Q: The target is an RNA-binding protein from Cytophagales, possibly a single domain of it: MEKFTLQKDEDFIQLNDLMKVLNWVGSGGEAKQIILSEQVTVNGSIEMRVRRKLHSGDKVQWGDLSAEIS

The starting antibody Fv, with heavy (H:) and light (L:) chains each numbered sequentially, is: VH: EVQLQESGPSLVKPSQTLSLTCSVTGDSVTSAQRSWIRKFPGNKLEYMGYINLNGSTFYHPSLKSRISITRDTSKNQYYLQLNSVTTEDTATYYCASIQKGVWGAGTTVTVSS VL: DIVLTQSPATLSVTPGDSVSLSCRASQSIFSLLHWYQQKSHESPRLLIKYASQSVSGIPSRFSGSGSGTDFTLSINSVETEDFGMYFCQQLLSRLFTFGGGTKLEIK

Folding the sequences together gives this model.
């Protein structure tokens, strides 16, 4: 499980942005299509909201890729 | 590094159930999507399905009536069951990580009388 | 289902030739495509991830290009160890389908 640390002045990162920053995808369009295809979970539940706000402690998973927000 | 290793019988009789085990090391079986893939004689690859982190499954539509993918967290393993096999299920079976492109060594299963 | 069509089915070349293998998707898959090599009695080896990204430990003579529906694996100056099967796989849909493969063989 990869760790992602929020910037000191940020309370969250959006799901689509996280997937791009971690290089899980190359674009926001790719992130969107993967999320809408029911492939991404947040805290173990399928997440369909492309811009879902992720806070410290949230766990994100796409297939065999995963990250925790800290 | 995640490592995947298949095990199970190399010979299964028609109409029986094929049961295979994937042993996972370097990661928890529940921390990622866990997949099964098979390769037929003639080099055709078929994605069979997965079990996800939350235990939900997805199966190839043509296998949905006969396939089951399960896991055992205490053993750090996940499993393939394929019911009512025929000779057309003869293949090399792989467990795999799709996004990372990591595959087990594969196990060849022959379905024959 | 997303269908991946690989061509040619067989490609016969002399070591030192440069070649291109094609994978065409039935719908746009953006760049969500992996290329694999599989030699006899081995598991598939990831060569190129996400259409064009390099993979650690893979010789630089392998490169990938394309997006949308048309994808190419290029091998610059084929070596004898490169002969075998090549597959593409899409990652857009959860039915992670493969192409039918291209066999690269010695002429």
């Amino acid at each position: 499980m990869e760790k992602f640390t929020l910037q000191k002045d940020e309370d969250f990162i959006q799901l689509n942005d996280l997937m791009k920053v971690l290089n899980w995808v190359g674009s926001g369009g790719e992130a969107k299509q993967i999320i809408l295809s029911e492939q991404v979970t947040v805290n173990g539940s399928i997440e369909m909201r492309v811009r879902r706000k992720l806070h410290s402690g949230d766990k994100v998973q796409w297939g065999d890729l995963s990250a925790e927000i800290s | 590094e995640v490592q995947l290793q298949e095990s199970g019988p190399s010979l299964v009789k028609p109409s029986q159930t094929l049961s295979l085990t994937c042993s996972v090391t370097g990661d928890s079986v529940t921390s990622a999507q866990r997949s099964w893939i098979r390769k037929f004689p003639g080099n055709k690859l078929e994605y069979m399905g997965y079990i996800n982190l939350n235990g939900s499954t997805f199966y190839h539509p043509s296998l949905k009536s006969r396939i089951s993918i399960t896991r055992d967290t205490s053993k750090n393993q996940y499993y393939l069951q394929l019911n009512s096999v025929t000779t057309e299920d003869t293949a090399t079976y792989y467990c795999a990580s799709i996004q990372k492109g990591v595959w087990g060594a594969g196990t060849t299963v022959t379905v024959s009388s | 289902d997303i269908v991946l069509t690989q061509s040619p089915a067989t490609l016969s070349v002399t070591p030192g030739d440069s070649v291109s293998l094609s994978c065409r998707a039935s719908q746009s898959i953006f760049s969500l495509l992996h290329w694999y090599q599989q030699k006899s009695h081995e598991s598939p080896r990831l060569l190129i991830k996400y259409a064009s990204q390099s993979v650690s430990g893979i010789p630089s003579r392998f490169s990938g290009s394309g997006s949308g529906t048309d994808f190419t694996l290029s091998i610059n100056s084929v070596e004898t160890e490169d002969f075998g099967m090549y597959f593409c796989q899409q990652l857009l849909s959860r039915l992670f389908t493969f192409g039918g493969g291209t066999k690269l063989e010695i002429k």

A: All structures and binding effects here are computed rather than measured, so they may be mistaken.

Q: The first variant is H:I98→L + L:S31→N + L:L32→Q. The backbones of H:I98 and L:S31 hydrogen-bond to target D64 and E30 respectively, and L:L32 rests against E30 and I34. What happens?

A: Predicted affinity falls sharply, and no reliable binding pose emerges. A polar glutamine may suit the greasy I34 poorly, but the three effects cannot be separated. The starting design remains the incumbent.

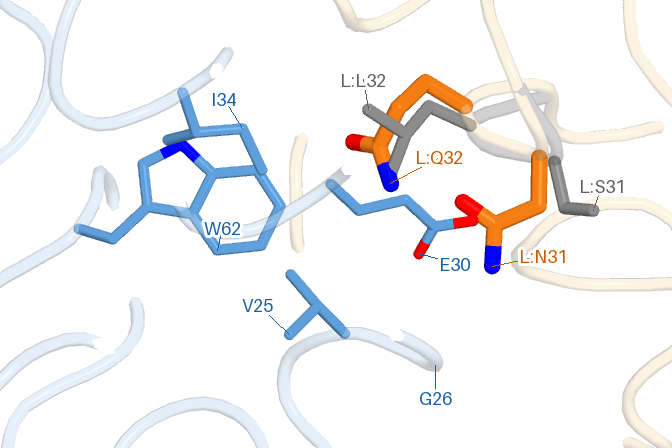
L:L32→Q and L:S31→N overlaid on the incumbent's pose near target E30 and I34, with old side chains gray, new ones orange and target residues blue. The close-ups each come from a single predicted structure, whose polar contacts are dashed; the description keeps to bonds found in a majority of the models.

Q: What about H:S97→P, where the CDR-H3 serine lies against target D64?

A: The modelled interface improves, making this the incumbent. Proline hardly reaches D64, but H:Q99 gains contact with it and a hydrogen bond to the W62 backbone. H:K100 bonds to the D64 backbone while losing L65. Proline probably helps by shaping the loop for its neighbours.

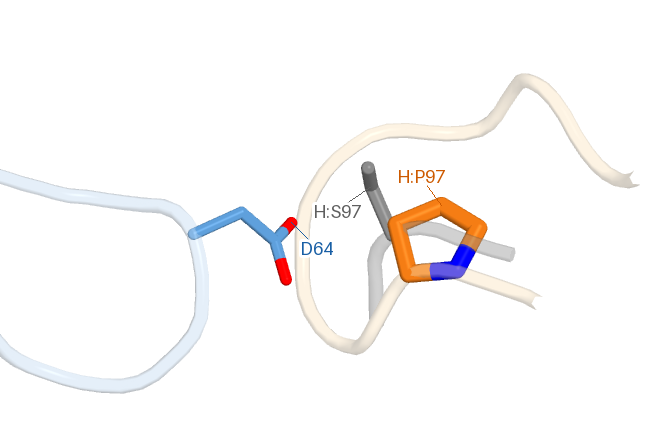
H:S97→P beside target D64.

Q: Next is H:Y50→V + H:P97→Y + L:L32→M. The first two residues only graze target E38 and D64 respectively, while L:L32 meets E30 and I34.

A: This is predicted to be very damaging, leaving no dependable pose. Losing the proline's constraint on the loop could contribute, though it is not tested separately.

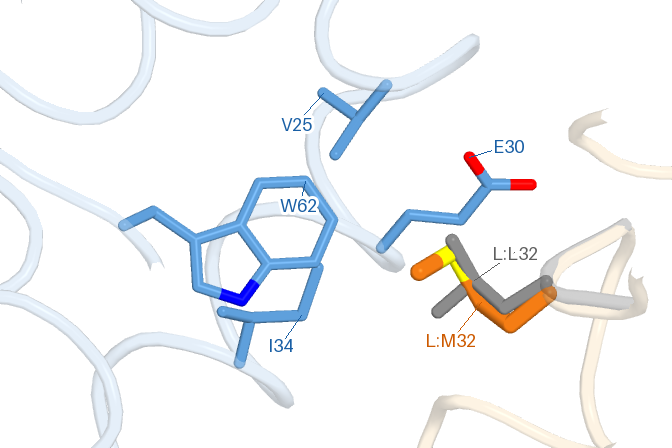
L:L32→M overlaid on the incumbent's pose near target E30 and I34.

Q: In CDR-L3, the backbone of L:L91 hydrogen-bonds to target Q39. How does L:L91→N fare?

A: Predicted affinity decreases. Asparagine only brushes Q39 and W62, and hydrogen bonds from H:N52 to Q61 and from H:K100 to the D64 backbone disappear. Leucine's nonpolar bulk may help seat both chains.

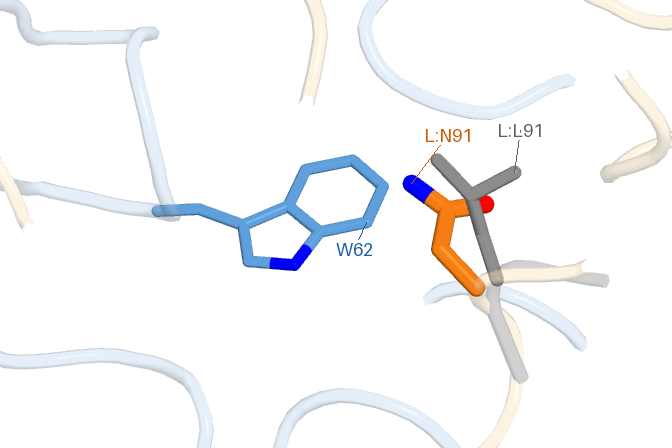
L:L91→N beside target W62.

Q: Consider H:N52→M + L:Y50→S + L:L92→N. H:N52 hydrogen-bonds to target Q61, L:Y50 leans on W62, and L:L92 touches Q33 while its backbone bonds to Q39.

A: Predicted affinity rises greatly, and all three enter the incumbent. Methionine lies against T41 and I46, serine has no lasting target contact, and L:N92 touches Q33 and bonds to it through its backbone. H:Q99 stops packing against D64, and L:R94 against Q39. A flexible hydrophobic side chain plausibly suits I46, but no single substitution can take the credit.

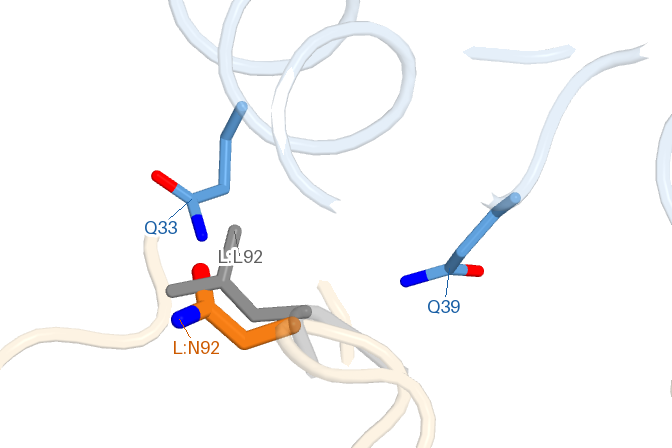
L:L92→N with target Q33 and Q39.

Q: And H:L53→K + L:F30→L + L:L32→E? H:L53 contacts target Q61, L:F30 covers G29, E30 and Q33, and L:L32 meets E30 and I34.

A: The modelled interface deteriorates severely, with no trustworthy pose. One suspect is the new glutamate, which would put negative charge beside both the acidic E30 and the nonpolar I34.

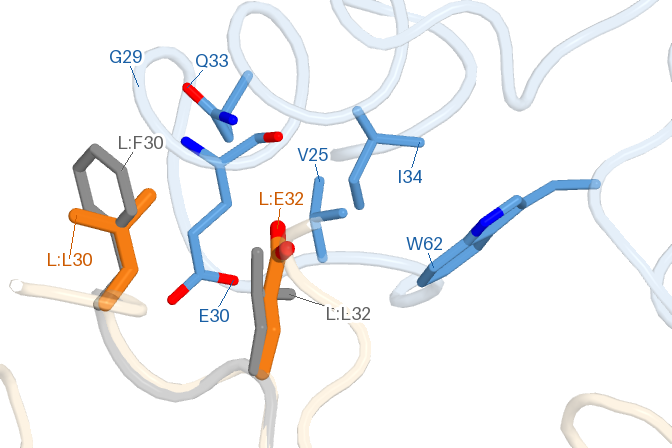
L:F30→L and L:L32→E overlaid on the incumbent's pose near target E30, Q33 and I34.

Q: What does L:F30→N do, replacing the ring that lies along the target helix at G29, E30 and Q33?

A: It is expected to reduce affinity. Asparagine retains only E30, and a small polar group probably covers this helix face less well.

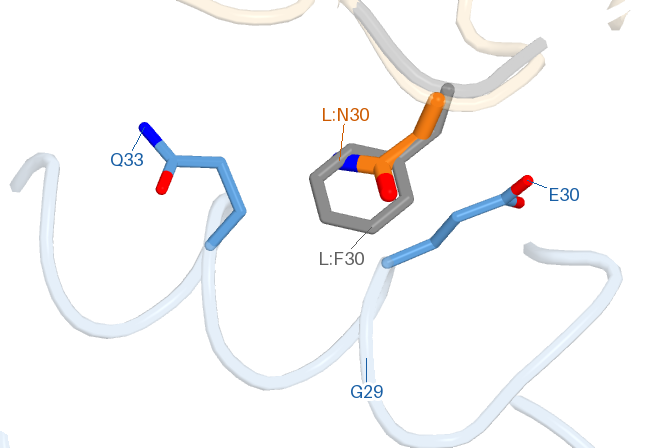
L:F30→N against target G29, E30 and Q33.

Q: What if the same ring is replaced through L:F30→L?

A: Predicted affinity is about unchanged, so the incumbent keeps phenylalanine. Leucine also touches only E30, but L:L32 picks up Q33. Nonpolar character seems to matter more here than aromaticity.

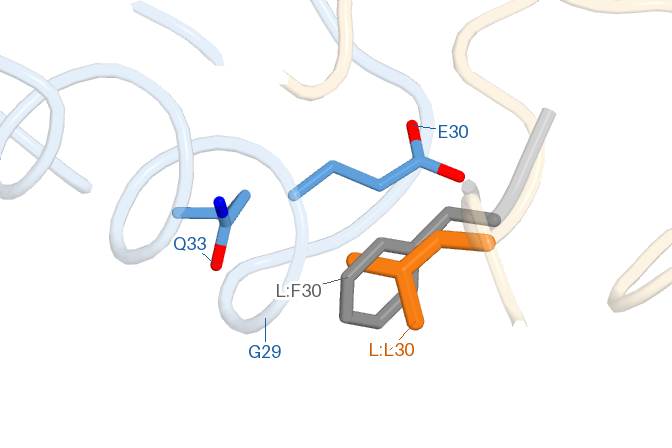
L:F30→L against target G29, E30 and Q33.

Q: Now take H:L53→R + L:S93→Y + L:R94→S. H:L53 contacts target Q61, and L:S93 grazes Q39. L:R94 lies along S37 and E38, bonding to the S37 backbone and forming a salt bridge with E38.

A: Predicted affinity drops steeply, and the pose becomes uncertain. Serine cannot supply arginine's reach or charge, although the other substitutions may share the blame.

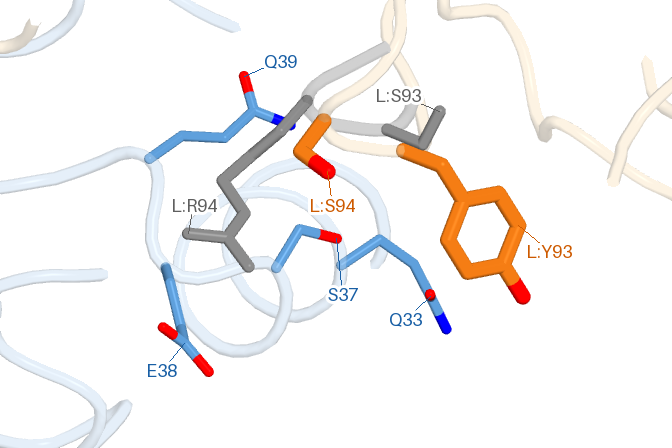
L:R94→S and L:S93→Y near target S37, E38 and Q39.

Q: H:I98 hydrogen-bonds to target D64 through its backbone. What comes of H:I98→V?

A: It is predicted to be tolerated, with no clear gain, so isoleucine stays. Valine adds contact with G63 and keeps the bond, which needs no particular side-chain group.

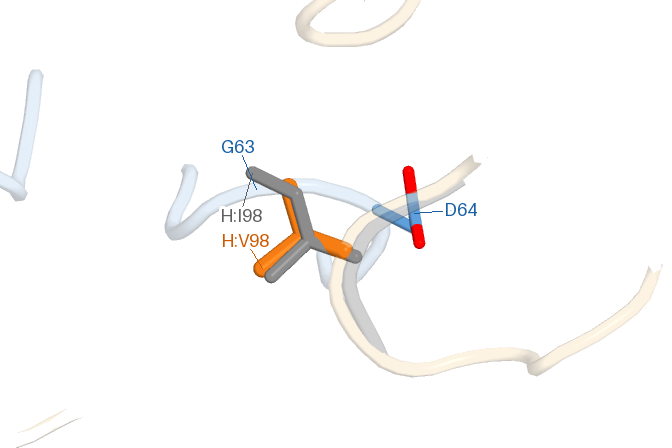
H:I98→V beside target G63 and D64.

Q: How about L:R94→H, at the arginine that bonds to the target's S37 backbone and pairs with E38?

A: Predicted affinity falls. Histidine keeps the S37 bond and touches S37, E38 and Q39, but the salt bridge is gone. Being shorter and mostly neutral, it is probably a poorer partner for the glutamate.

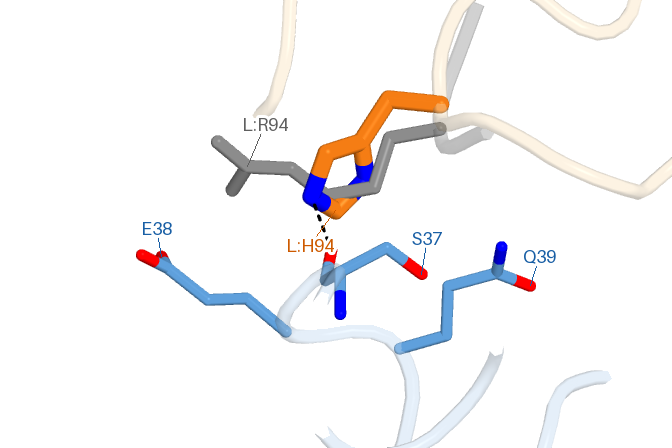
L:R94→H with target S37, E38 and Q39.

Q: Next comes H:S31→L + L:R94→T + L:F96→Y. H:S31 scarcely reaches target Q61, L:R94 engages S37 and E38, and L:F96 rests on Q39.

A: The modelled interface deteriorates. H:L31 gains a backbone hydrogen bond to Q61, and tyrosine bonds to Q39 while still resting on it, but threonine touches only Q39. The new bonds apparently fail to offset the loss of arginine's contacts.

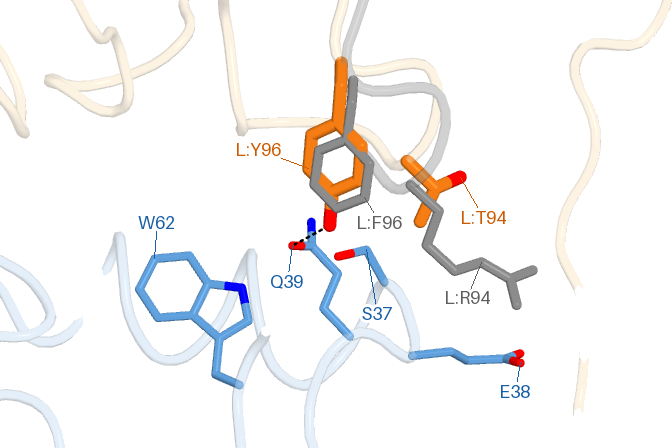
L:R94→T and L:F96→Y near target S37, E38 and Q39.

Q: What of H:N54→F + H:P97→Y + L:L91→N? H:N54 touches target G44 and bonds to its backbone, H:P97 skims D64, and L:L91 contacts W62 and makes a backbone bond to Q39.

A: The combination is expected to reduce affinity greatly, and no convincing pose is found. Phenylalanine's side chain cannot make the G44 bond, the proline is lost, and L:L91→N is already unfavorable alone in an earlier incumbent.

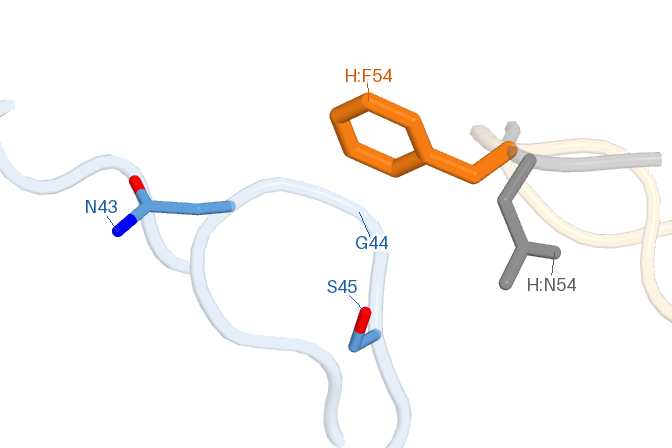
H:N54→F overlaid on the incumbent's pose near target N43, G44 and S45.

Q: And H:I98→L alone, at the residue whose backbone bonds to target D64?

A: Predicted affinity increases, and this becomes the incumbent. Leucine keeps the bond and touches G63, while H:A32 gains contact with D64. Valine also reaches G63 without benefit, so that contact is not the whole explanation; leucine's branching farther from the backbone may fit the loop better. Its presence in the first variant shows how a combination can hide a useful substitution.

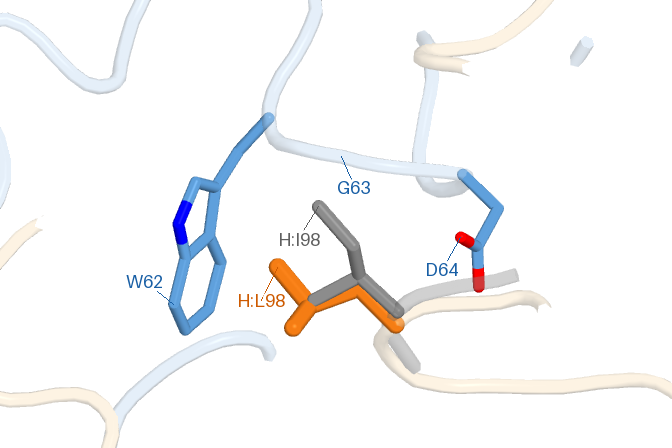
H:I98→L beside target W62, G63 and D64.

Q: Consider H:P97→V + L:S31→T + L:L32→F. The proline grazes target D64, the serine's backbone bonds to E30, and the leucine meets E30 and I34.

A: Predicted affinity decreases sharply. Valine contacts D64, threonine touches and bonds to E30, and phenylalanine spreads over V25, E30, Q33, I34 and W62. L:N92 also gains a backbone bond to Q39. However, H:L98 loses G63 and its D64 bond, and H:Q99 loses its bond to the W62 backbone. The larger ring or the missing proline may displace CDR-H3, outweighing the added contacts.

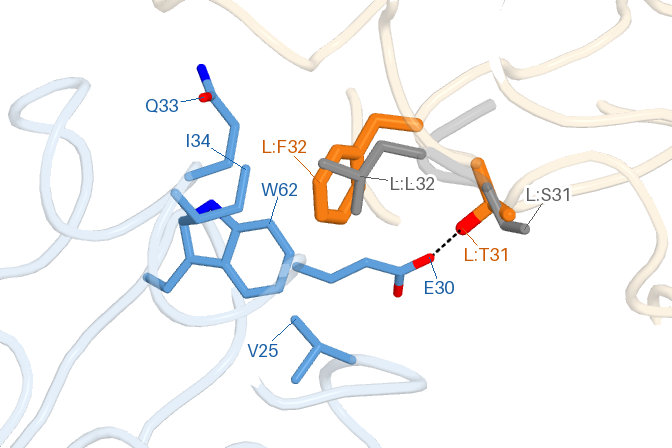
L:L32→F and L:S31→T near target E30, I34 and W62.

Q: What about L:L32→F + L:L91→E + L:F96→L? L:L32 contacts target E30 and I34, L:L91 touches W62 and makes a backbone bond to Q39, and L:F96 rests on Q39.

A: These are predicted to be highly damaging together, and the model settles on no credible pose. Burying a charge beside W62 could be costly, as could crowding it with a new ring.

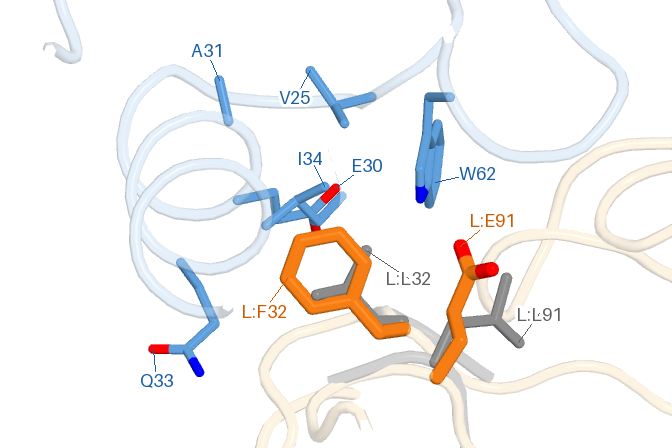
L:L91→E and L:L32→F overlaid on the incumbent's pose near target E30, I34 and W62.

Q: Now H:Q99→W + H:K100→H + L:F30→K. H:Q99 bonds to the backbones of target W62 and D64, touching both and L65. H:K100 contacts D64 and L65, both residues' backbones bond to D64, and L:F30 covers G29, E30 and Q33.

A: Predicted affinity falls a long way, with no reliable pose. Tryptophan is unlikely to reproduce glutamine's bonds, histidine gives up most of the positive charge near D64, and lysine replaces a nonpolar ring. Their individual shares are unknown.

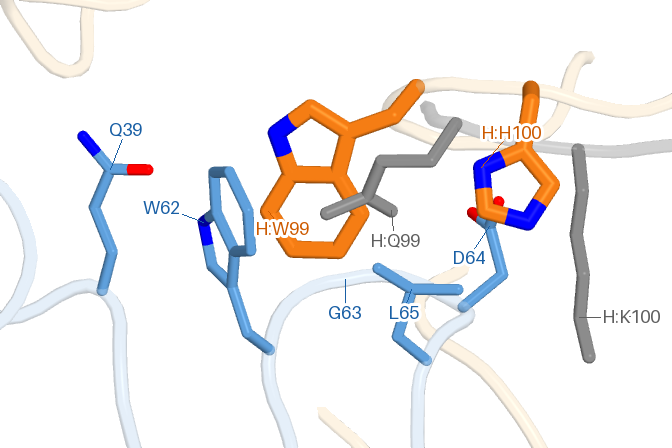
H:Q99→W and H:K100→H overlaid on the incumbent's pose near target W62, D64 and L65.

Q: What does H:Q99→R do, at that glutamine bonded to the target's W62 and D64 backbones?

A: The modelled interface deteriorates greatly. Arginine still touches W62 and L65 and keeps its own backbone bond to D64, but both bonds to the target backbone vanish, and L:L91 loses W62. Glutamine's compact amide both donates and accepts hydrogen bonds, which the longer, donor-only arginine side chain probably cannot mimic here.

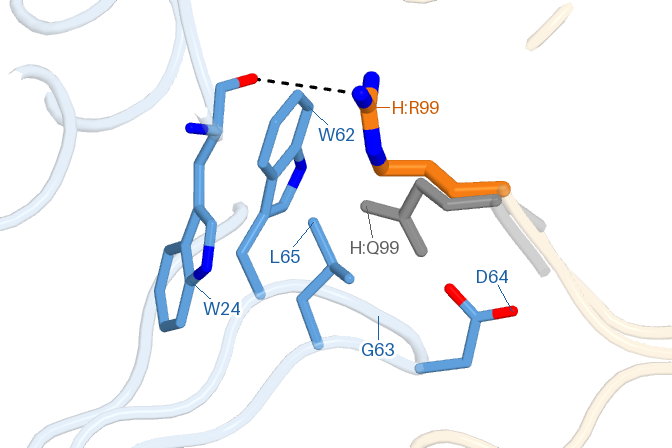
H:Q99→R with target W62, D64 and L65.

Q: Which design is best overall?

A: The one carrying H:N52→M + H:S97→P + H:I98→L + L:Y50→S + L:L92→N. Its predicted affinity is far above the starting design's, and its interface is modelled with confidence: VH: EVQLQESGPSLVKPSQTLSLTCSVTGDSVTSAQRSWIRKFPGNKLEYMGYIMLNGSTFYHPSLKSRISITRDTSKNQYYLQLNSVTTEDTATYYCAPLQKGVWGAGTTVTVSS VL: DIVLTQSPATLSVTPGDSVSLSCRASQSIFSLLHWYQQKSHESPRLLIKSASQSVSGIPSRFSGSGSGTDFTLSINSVETEDFGMYFCQQLNSRLFTFGGGTKLEIK

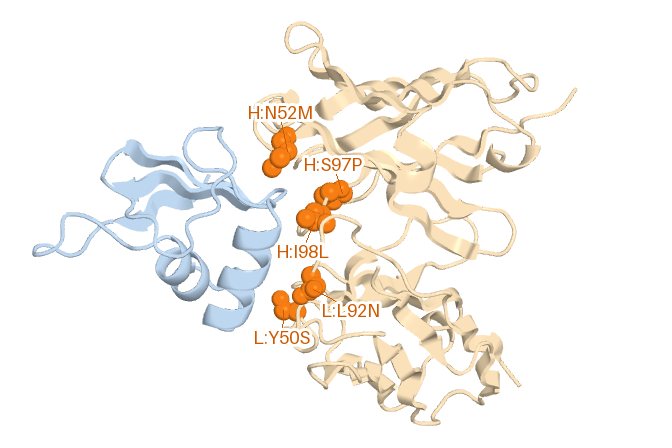
The whole final complex, with the target pale blue, the binder pale orange and side chains that differ from the start as orange spheres.

Q: What does this target want from a binder?

A: The predictions favor a well-shaped CDR-H3 against target W62 through L65, with proline at H:97, leucine at H:98 and glutamine at H:99 bonding to the target backbone. On the light chain, they favor arginine at L:94 for S37 and E38, leucine at L:91 beside W62, and phenylalanine or leucine at L:30 on the helix.

Support is less direct for H:M52 against I46, L:S50 and L:N92, which are tested only together. The same caution applies to keeping H:N54 at G44, H:K100 at D64 and L:L32 at E30 and I34, although every variant replacing that leucine fares much worse in the predictions.

They disfavor asparagine at L:30 or L:91, arginine at H:99, losing the E38 salt bridge, and extra contacts that come at the expense of CDR-H3's hydrogen bonds.